A phenylalanine, with its flat, water-avoiding ring, sits in a loop of the target, a bacterial HNH endonuclease, close to glutamates, an asparagine and a histidine. The binder is a nanobody, numbered sequentially along its chain rather than by an antibody scheme. All structures and outcomes here come from computed models of the interface, not from measurements of binding.

Target sequence: MRGFTAQTIPQRTDIDIPIRYNDERNKKYLYGEQGGFCNGCEEHFKPRYFEVDHIIPKSKGGTDHISNLQLLCGPCNKLKGTKTQEELLVLLTDKGWLKRKKAA

Starting nanobody: QVQLVESGGGLVQAGGSLRLSCTASGYISDIYKLAWYRQAPGKERELVAAIISSGTLYYADSVKGRFTISRDNTKNTVSLQMDSLKPEDTAVYYCNANIRDEESYRRVNFWGQGTQVTVSS

Predicted structure:
């Protein structure tokens, strides 16, 4: 699964195989679902700029299951650390990295 | 729960136009992304166009300049205007809404049933 550049969603035929949370198969799936957008700042990036993040951190009871995983760009991932997603979104808004609109 | 219903697909000659519509019903107050994806036989479902909550628009390179995504918040409708259609645009087109759950902040994807677009040469 090396070298993907398209925002495609692969079929998950590998869901029964034990894999690391940051396996490239998870990254490819998440990249397609997210459409190449960071789940923090909402900017678009190539796959190599993303890191896999636990939405609910492991230190707070989060799991490695794909439903608890997301992609964040490097800066957003560093800012999140072990914070909740809500805390991250507040910080990003305070820094001006994220604008939040209820309706466009 | 959000329900998405697509319409506007069909058979068209190359060079022609179609307009897809997707109407959302249910609770839609915290939409992160509205998008159109497509899936051709034997291929993975791919992103075609998106509107992000920030207002940012995205188009796949293969459709830039030919397709236009738009949103009508008063009717909870997202549309895809497809001009200058090519046979390689033939696919099932899916409406997608990504909604942020108010309690967990996890994002939940909702998908329509899909509408077939067939472009003949």
């Amino acid at each position: 699964m090396r070298g993907f550049t398209a925002q495609t969603i692969p079929q998950r035929t590998d869901i029964d195989i034990p894999i690391r949370y940051n396996d490239e198969r998870n990254k490819k799936y998440l990249y397609g679902e997210q459409g190449g957008f960071c789940n923090g700042c909402e900017e678009h990036f190539k796959p190599r700029y993303f890191e896999v993040d636990h939405i609910i951190p492991k230190s707070k009871g989060g799991t490695d299951h794909i439903s608890n995983l997301q992609l964040l760009c490097g800066p957003c991932n560093k800012l999140k650390g072990t914070k909740t997603q809500e805390e991250l979104l507040v910080l990003l808004t305070d820094k001006g990295w994220l604008k939040r609109k209820k309706a466009a | 729960q959000v329900q998405l219903v697509e319409s506007g697909g069909g058979l068209v000659q190359a060079g022609g136009s179609l307009r897809l519509s997707c109407t959302a019903s249910g609770y839609i107050s915290d939409i992160y992304k509205l998008a159109w994806y497509r899936q051709a036989p034997g291929k993975e479902r791919e992103l075609v166009a998106a509107i992000i909550s920030s207002g940012t628009l995205y188009y796949a390179d293969s459709v830039k300049g030919r397709f236009t995504i738009s949103r009508d918040n008063t009717k909870n409708t997202v549309s895809l205007q497809m001009d200058s259609l090519k046979p390689e645009d033939t696919a099932v087109y899916y409406c997608n809404a990504n909604i942020r759950d108010e309690e967990s902040y996890r994002r939940v994807n909702f998908w329509g049933q899909g509408t077939q677009v067939t472009v003949s040469s």

Each mutant is made from the best design so far, the incumbent, and compared with it. Mutations are always in the nanobody.

What happens with I52L and S54G, both in CDR2?

Result: Predicted affinity is about the same, so the starting design stays. Leu52 covers target Phe37 and Glu42 as isoleucine did, and Gly54 forms a backbone hydrogen bond with target Lys99. The nanobody shifts, however, and its Arg100 loses a salt bridge to target Glu42. Gains and losses may cancel.

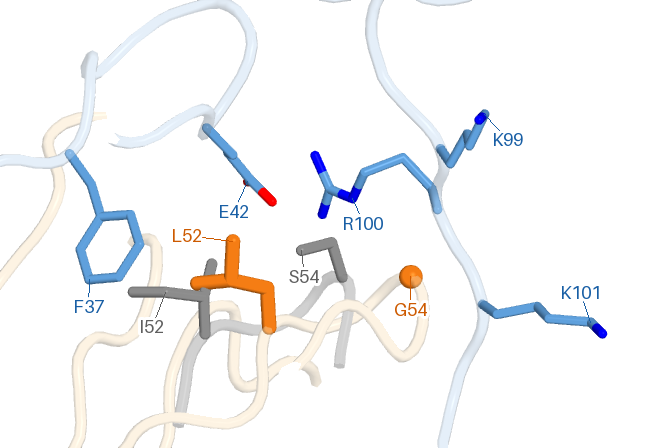
I52L and S54G near target Phe37, Glu42 and Lys99, with old side chains gray, new ones orange and target residues blue. In every panel, a dashed line is a polar contact in that particular model; the text follows the consensus of the predictions, so the two can differ.

How do Y32S in CDR1 and S53N and Y58F in CDR2 fare together?

Result: They leave predicted affinity essentially unchanged and are not kept. In a shifted pose, Ser32 only grazes target Glu42, while Asn53 trades a hydrogen bond with that glutamate for one to the target's Lys99 backbone. Phe58 still rests against target Phe37 and His44, suggesting that these contacts need the ring more than the hydroxyl.

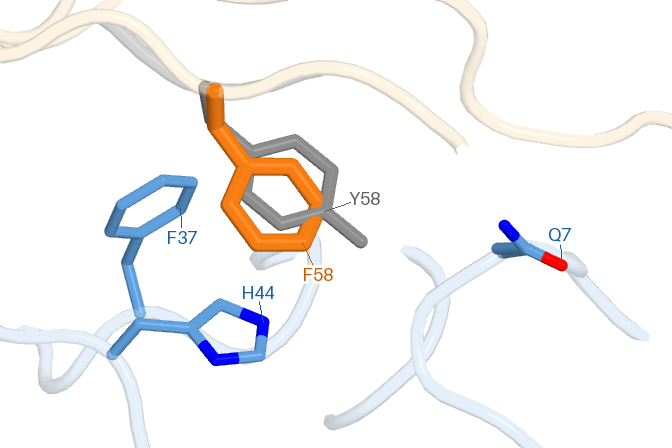
Y58F beside target Gln7, Phe37 and His44.

What does S53L do alone?

Result: Little change in affinity is expected, and the incumbent stays. Leucine cannot make serine's hydrogen bond to target Glu42 and leans on target Lys101 instead. The nanobody's Arg100 and Arg107 also lose polar contacts, so the contacts do not readily explain the even outcome.

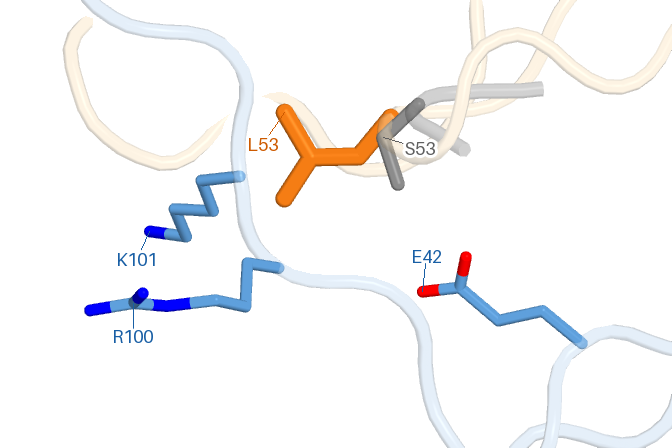
S53L with target Glu42, Arg100 and Lys101.

What about R107A in CDR3?

Result: This mutation is expected to reduce affinity and is dropped. Arg107 lies against target Asn39 and hydrogen-bonds to it, which alanine's methyl group cannot do. That loss may matter, though the mutant has no reliable modelled pose to confirm it.

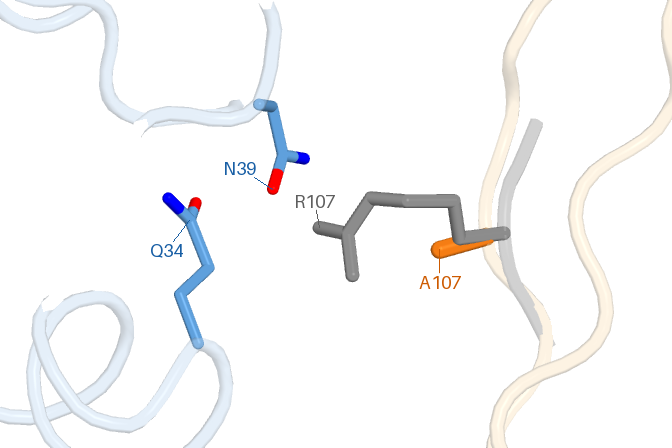
R107A laid onto the incumbent's pose, near target Gln34 and Asn39.

How does Y58K in CDR2 combine with R100W in CDR3?

Result: Predicted affinity is lower, and neither is kept. Lysine replaces the ring that meets target Phe37 and His44 with a flexible, charged chain, and tryptophan removes the charge that pairs with target Glu42. Either could be responsible, and the mutant's placement is uncertain.

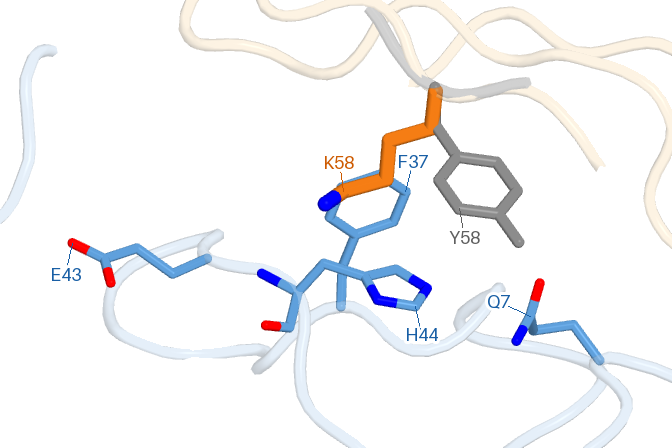
Y58K laid onto the incumbent's pose, near target Phe37, Glu43 and His44.

What follows from S54D in CDR2 with R107S and N109L in CDR3?

Result: The combination is expected to reduce affinity, so the starting design remains. In the incumbent, Arg107 hydrogen-bonds to target Asn39 and Asn109 to target Glu33. Serine is much shorter than arginine, leucine has no polar group, and Asp54 puts a negative charge near target Glu42. Without a dependable pose, these possible costs cannot be separated.

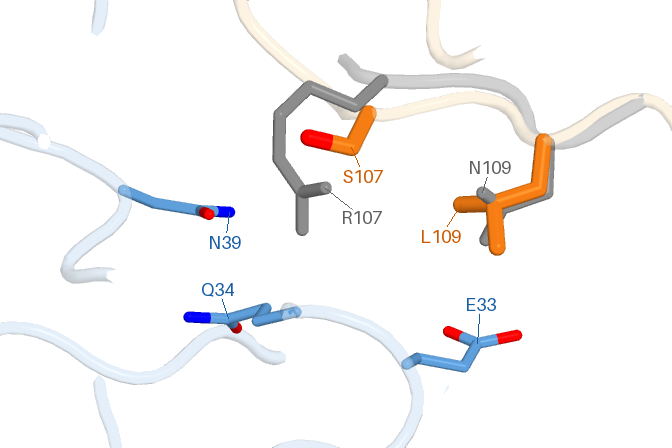
R107S and N109L laid onto the incumbent's pose, near target Glu33, Gln34 and Asn39.

What happens when K33R in CDR1 accompanies R107N?

Result: Predicted affinity is much higher, and this mutant becomes the incumbent. Lys33 hardly reached the target, whereas Arg33 hydrogen-bonds to the backbone of target Gln34 and lies against target Phe37, a role that suits its flat guanidinium group. Asn107 keeps a hydrogen bond to target Asn39 and adds contact with target Glu33.

The nanobody also resettles. Its Tyr32 bonds to target Glu42 and its framework Leu47 meets target Phe37 and His44, although its Arg100 salt bridge is lost. Fuller coverage of the phenylalanine may help, but neither mutation can take sole credit.

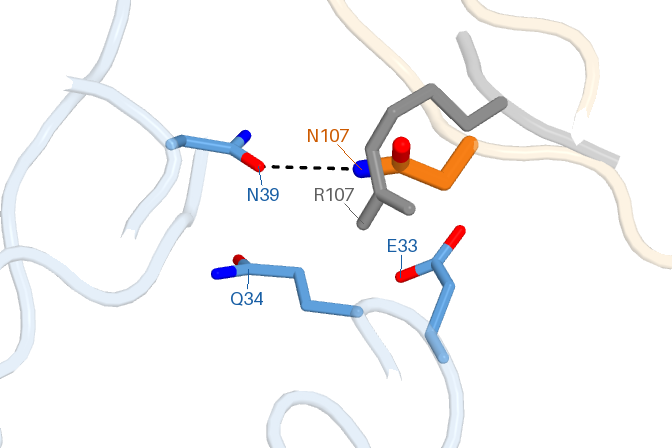
R107N near target Glu33, Gln34 and Asn39, with the old binder laid onto the new pose.

How does I52L behave alone on this incumbent?

Result: It is expected to enhance affinity and is carried forward. Both side chains touch target Phe37 and Glu42, and a little contact is lost elsewhere, so the contacts do not explain the gain. Leucine branches farther from the backbone and may fit better in this pose. Its earlier neutral showing came with S54G and a different background.

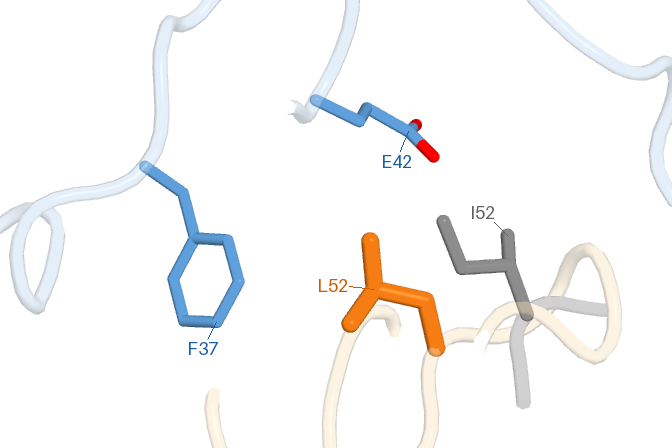
I52L beside target Phe37 and Glu42.

What is the effect of L34M in CDR1 with Y58I and R100W?

Result: Predicted affinity falls sharply, and all are discarded. Nanobody position 34 makes no steady target contact either way. Ile58 reaches target Phe37 but not His44, and Trp100 lies against target Leu89, giving up arginine's bond to the target's Asn39 backbone. As the nanobody moves, its Tyr32 and Arg33 lose their hydrogen bonds too, so the damage appears to spread beyond the mutated sites.

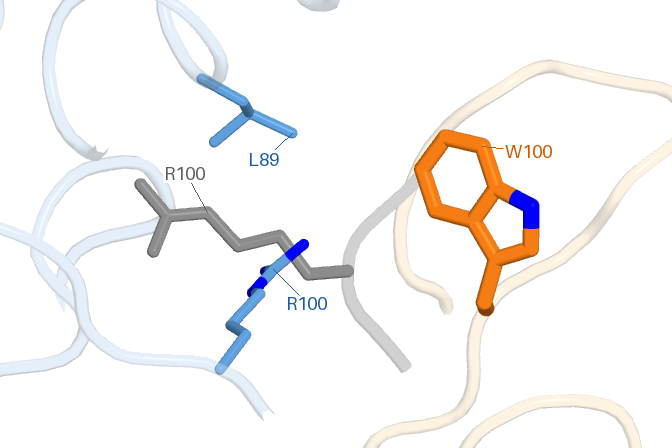
R100W near target Leu89 and Arg100, with the old binder laid onto the new pose.

What do Y32F and N109S do as a pair?

Result: They are expected to reduce affinity greatly and are not kept. Phe32 still touches target Glu42 but lacks the hydroxyl that bonded to it. Ser109 preserves asparagine's hydrogen bond to the target's Glu33 backbone. The hydroxyl is a plausible cause, but it is not isolated, and the mutant containing Y32S tolerated its loss before this bond had formed.

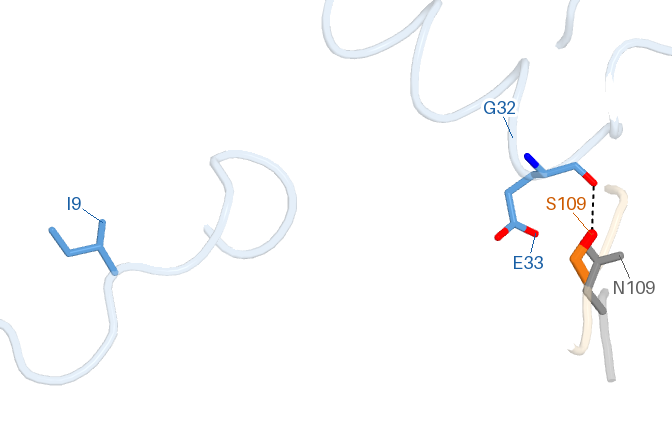
N109S near target Ile9, Gly32 and Glu33.

How does Y105G in CDR3 fare?

Result: Predicted affinity is far lower, and tyrosine stays. Its ring spreads across target Ile55, Gln85 and Leu89, while glycine merely brushes target Asn39. This largely nonpolar patch probably needs a broad side chain to cover it, and glycine may also loosen the loop.

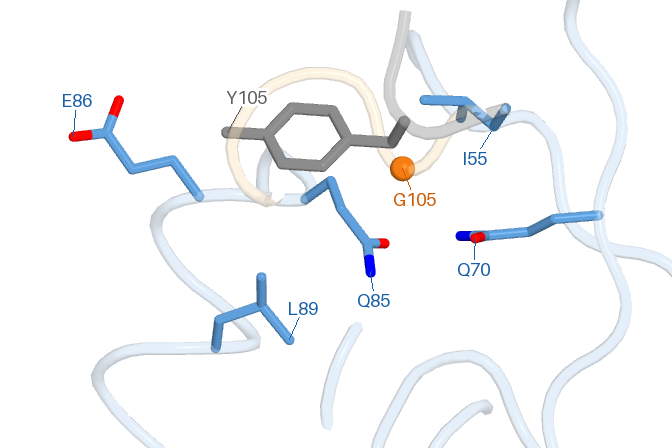
Y105G with target Ile55, Gln85, Glu86 and Leu89.

What comes of D30S in CDR1 with E103S and N107R in CDR3?

Result: Together they are expected to reduce affinity, leaving the incumbent in place. Nanobody positions 30 and 103 have no steady target contact before or after. Arg107 bonds to target Asn39 but gives up asparagine's contact with target Glu33 and Gln34. The nanobody's Arg100 also leaves target Asn39, and its Tyr105 leaves target Ile55. The longer side chain may unsettle CDR3 in this pose, though the other mutations could contribute.

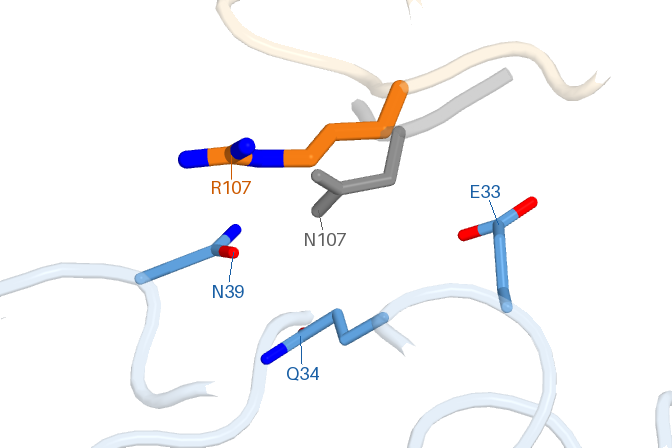
N107R near target Glu33, Gln34 and Asn39.

What about D30E, L34M and N107S?

Result: Predicted affinity is higher, making this mutant the incumbent. Glu30 just grazes target Lys101, and Met34 makes no steady target contact. Ser107 gives up the bond to target Asn39 and uses its backbone to bond with target Glu33. Nanobody Arg106 gains a bond to the target's Ile66 backbone, and nanobody Leu47 regains target His44.

A small residue at 107 may let CDR3 settle differently, but the credit is shared. Mutants with alanine or serine there had lower predicted affinity on the starting design, so any benefit probably depends on context.

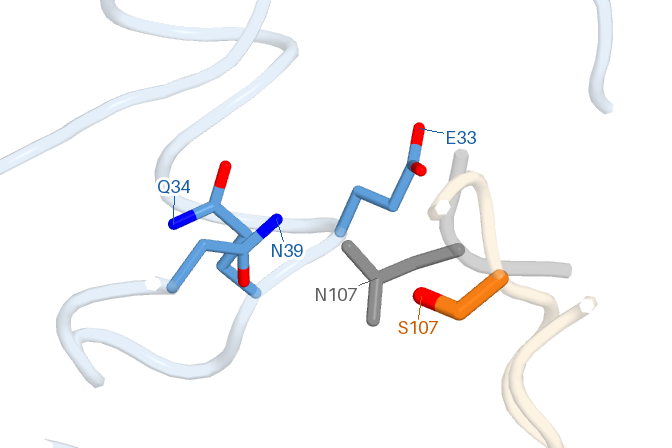
N107S near target Glu33, Gln34 and Asn39.

How do R33V, A50Y and Y105A, one in each CDR, act together?

Result: A large reduction in affinity is expected, and none is kept. Valine cannot reproduce Arg33's bond to the target's Gln34 backbone. Tyrosine may crowd the spot where Ala50 touches target Phe37. Alanine removes the Tyr105 ring and its hydrogen bond to target Glu86, echoing Y105G. These remain inferences, since the mutant cannot be placed with confidence.

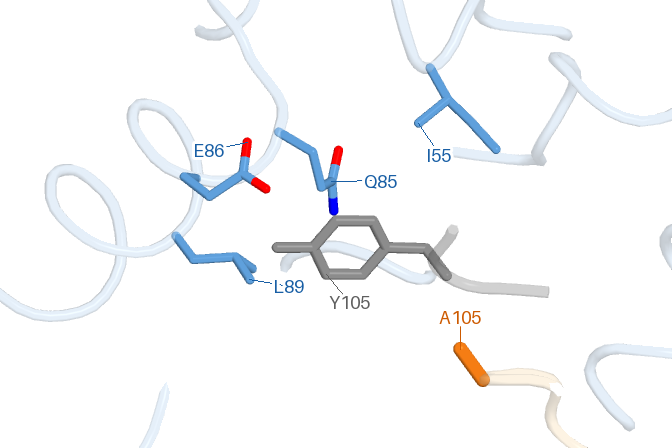
Y105A laid onto the incumbent's pose, near target Ile55, Gln85, Glu86 and Leu89.

What does Y58L do by itself?

Result: Predicted affinity is much lower, so tyrosine remains. Leucine touches target Phe37 but misses His44. The nanobody slides, its Ala50 leaving target Phe37 and its Tyr32 and Leu52 losing interactions with target Glu42. Alongside the phenylalanine, lysine and isoleucine mutants, this suggests that position 58 needs an aromatic ring spanning both target side chains.

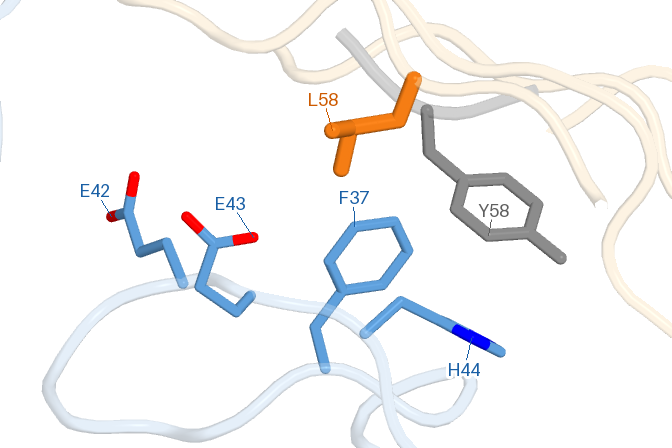
Y58L beside target Phe37, Glu42 and His44.

What happens with Y32R and R33K in CDR1 plus T56L in CDR2?

Result: The set is expected to reduce affinity substantially and is dropped. Arg32 forms a salt bridge with target Glu42 and bonds to the target's Asn39 backbone. However, Lys33 loses the bond to the target's Gln34 backbone, and Leu56 loses threonine's bond to target Glu42. With the nanobody displaced, its Asn98 and Arg106 also lose their bonds to target Glu33. The new charge pair apparently cannot repay these losses.

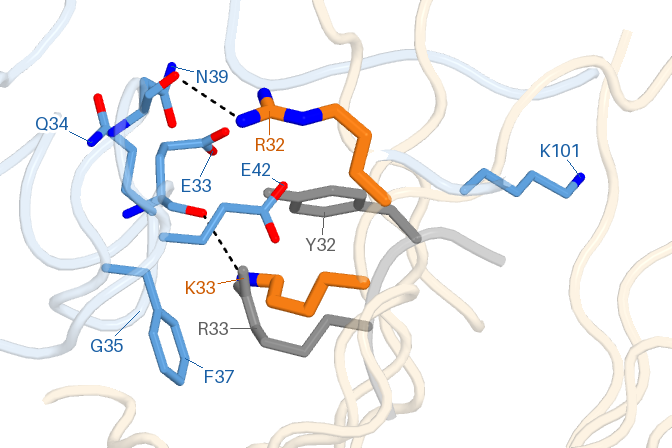
Y32R and R33K near target Gln34, Phe37, Asn39 and Glu42.

How do E30D, R100W and S107P fare?

Result: Predicted affinity is far lower, and the incumbent stays. Asp30 forms salt bridges with target Arg100 and Lys102, Trp100 meets target Glu86, and Pro107 meets target Gln85. Proline has no backbone NH and restricts the loop, and the bond from position 107 to target Glu33 disappears. The nanobody changes position, its Tyr32 and Arg33 losing their hydrogen bonds and its Leu47 leaving target Phe37. The new contacts seem to come at the expense of the central ones.

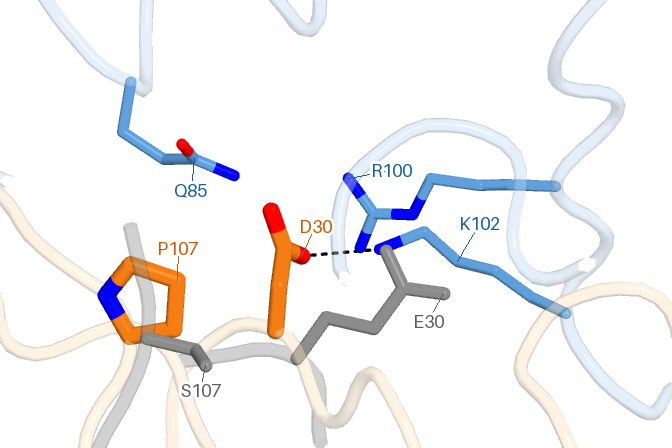
E30D and S107P near target Gln85, Arg100 and Lys102, with the old binder laid onto the new pose.

The best design overall carries D30E, K33R, L34M, I52L and R107S. Its interface is modelled with confidence, and its predicted affinity is much higher than the starting nanobody's.

Final sequence: QVQLVESGGGLVQAGGSLRLSCTASGYISEIYRMAWYRQAPGKERELVAAILSSGTLYYADSVKGRFTISRDNTKNTVSLQMDSLKPEDTAVYYCNANIRDEESYRSVNFWGQGTQVTVSS

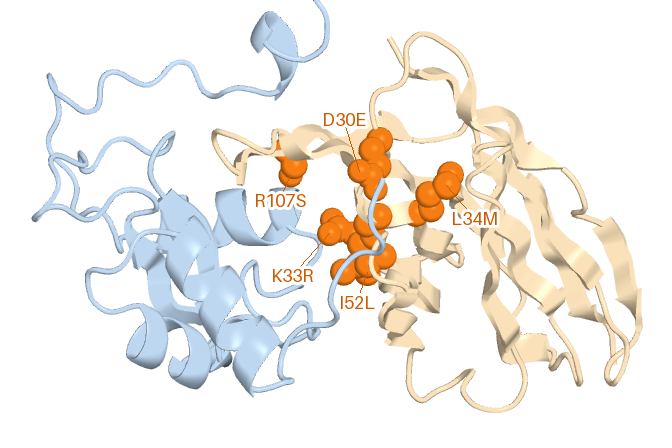
The final complex, with the target pale blue, the binder pale orange and side chains that differ from the start as orange spheres.

The predictions favor a binder that surrounds target Phe37, here with Arg33, Leu47, Ala50, Leu52 and an aromatic ring at 58 that also reaches target His44. They favor another large ring, the nanobody's Tyr105, over target Ile55, Gln85, Glu86 and Leu89. Single mutations support Leu52, Tyr58 and Tyr105 most directly.

Around these patches, the favored design supplies hydrogen bonds. The hydroxyls of its Tyr32, Ser54 and Thr56 suit target Glu42, and its Arg33 reaches the target's Gln34 backbone. Its Asn98, Arg106, Ser107 and Asn109 engage target Glu33, with a compact polar residue apparently preferred at 107 once Arg33 is present.

The predictions argue against removing the ring at nanobody position 58 or 105 and, less certainly because the mutations come in groups, against tryptophan at 100, proline at 107 and new salt bridges gained at the cost of the contacts around target Phe37.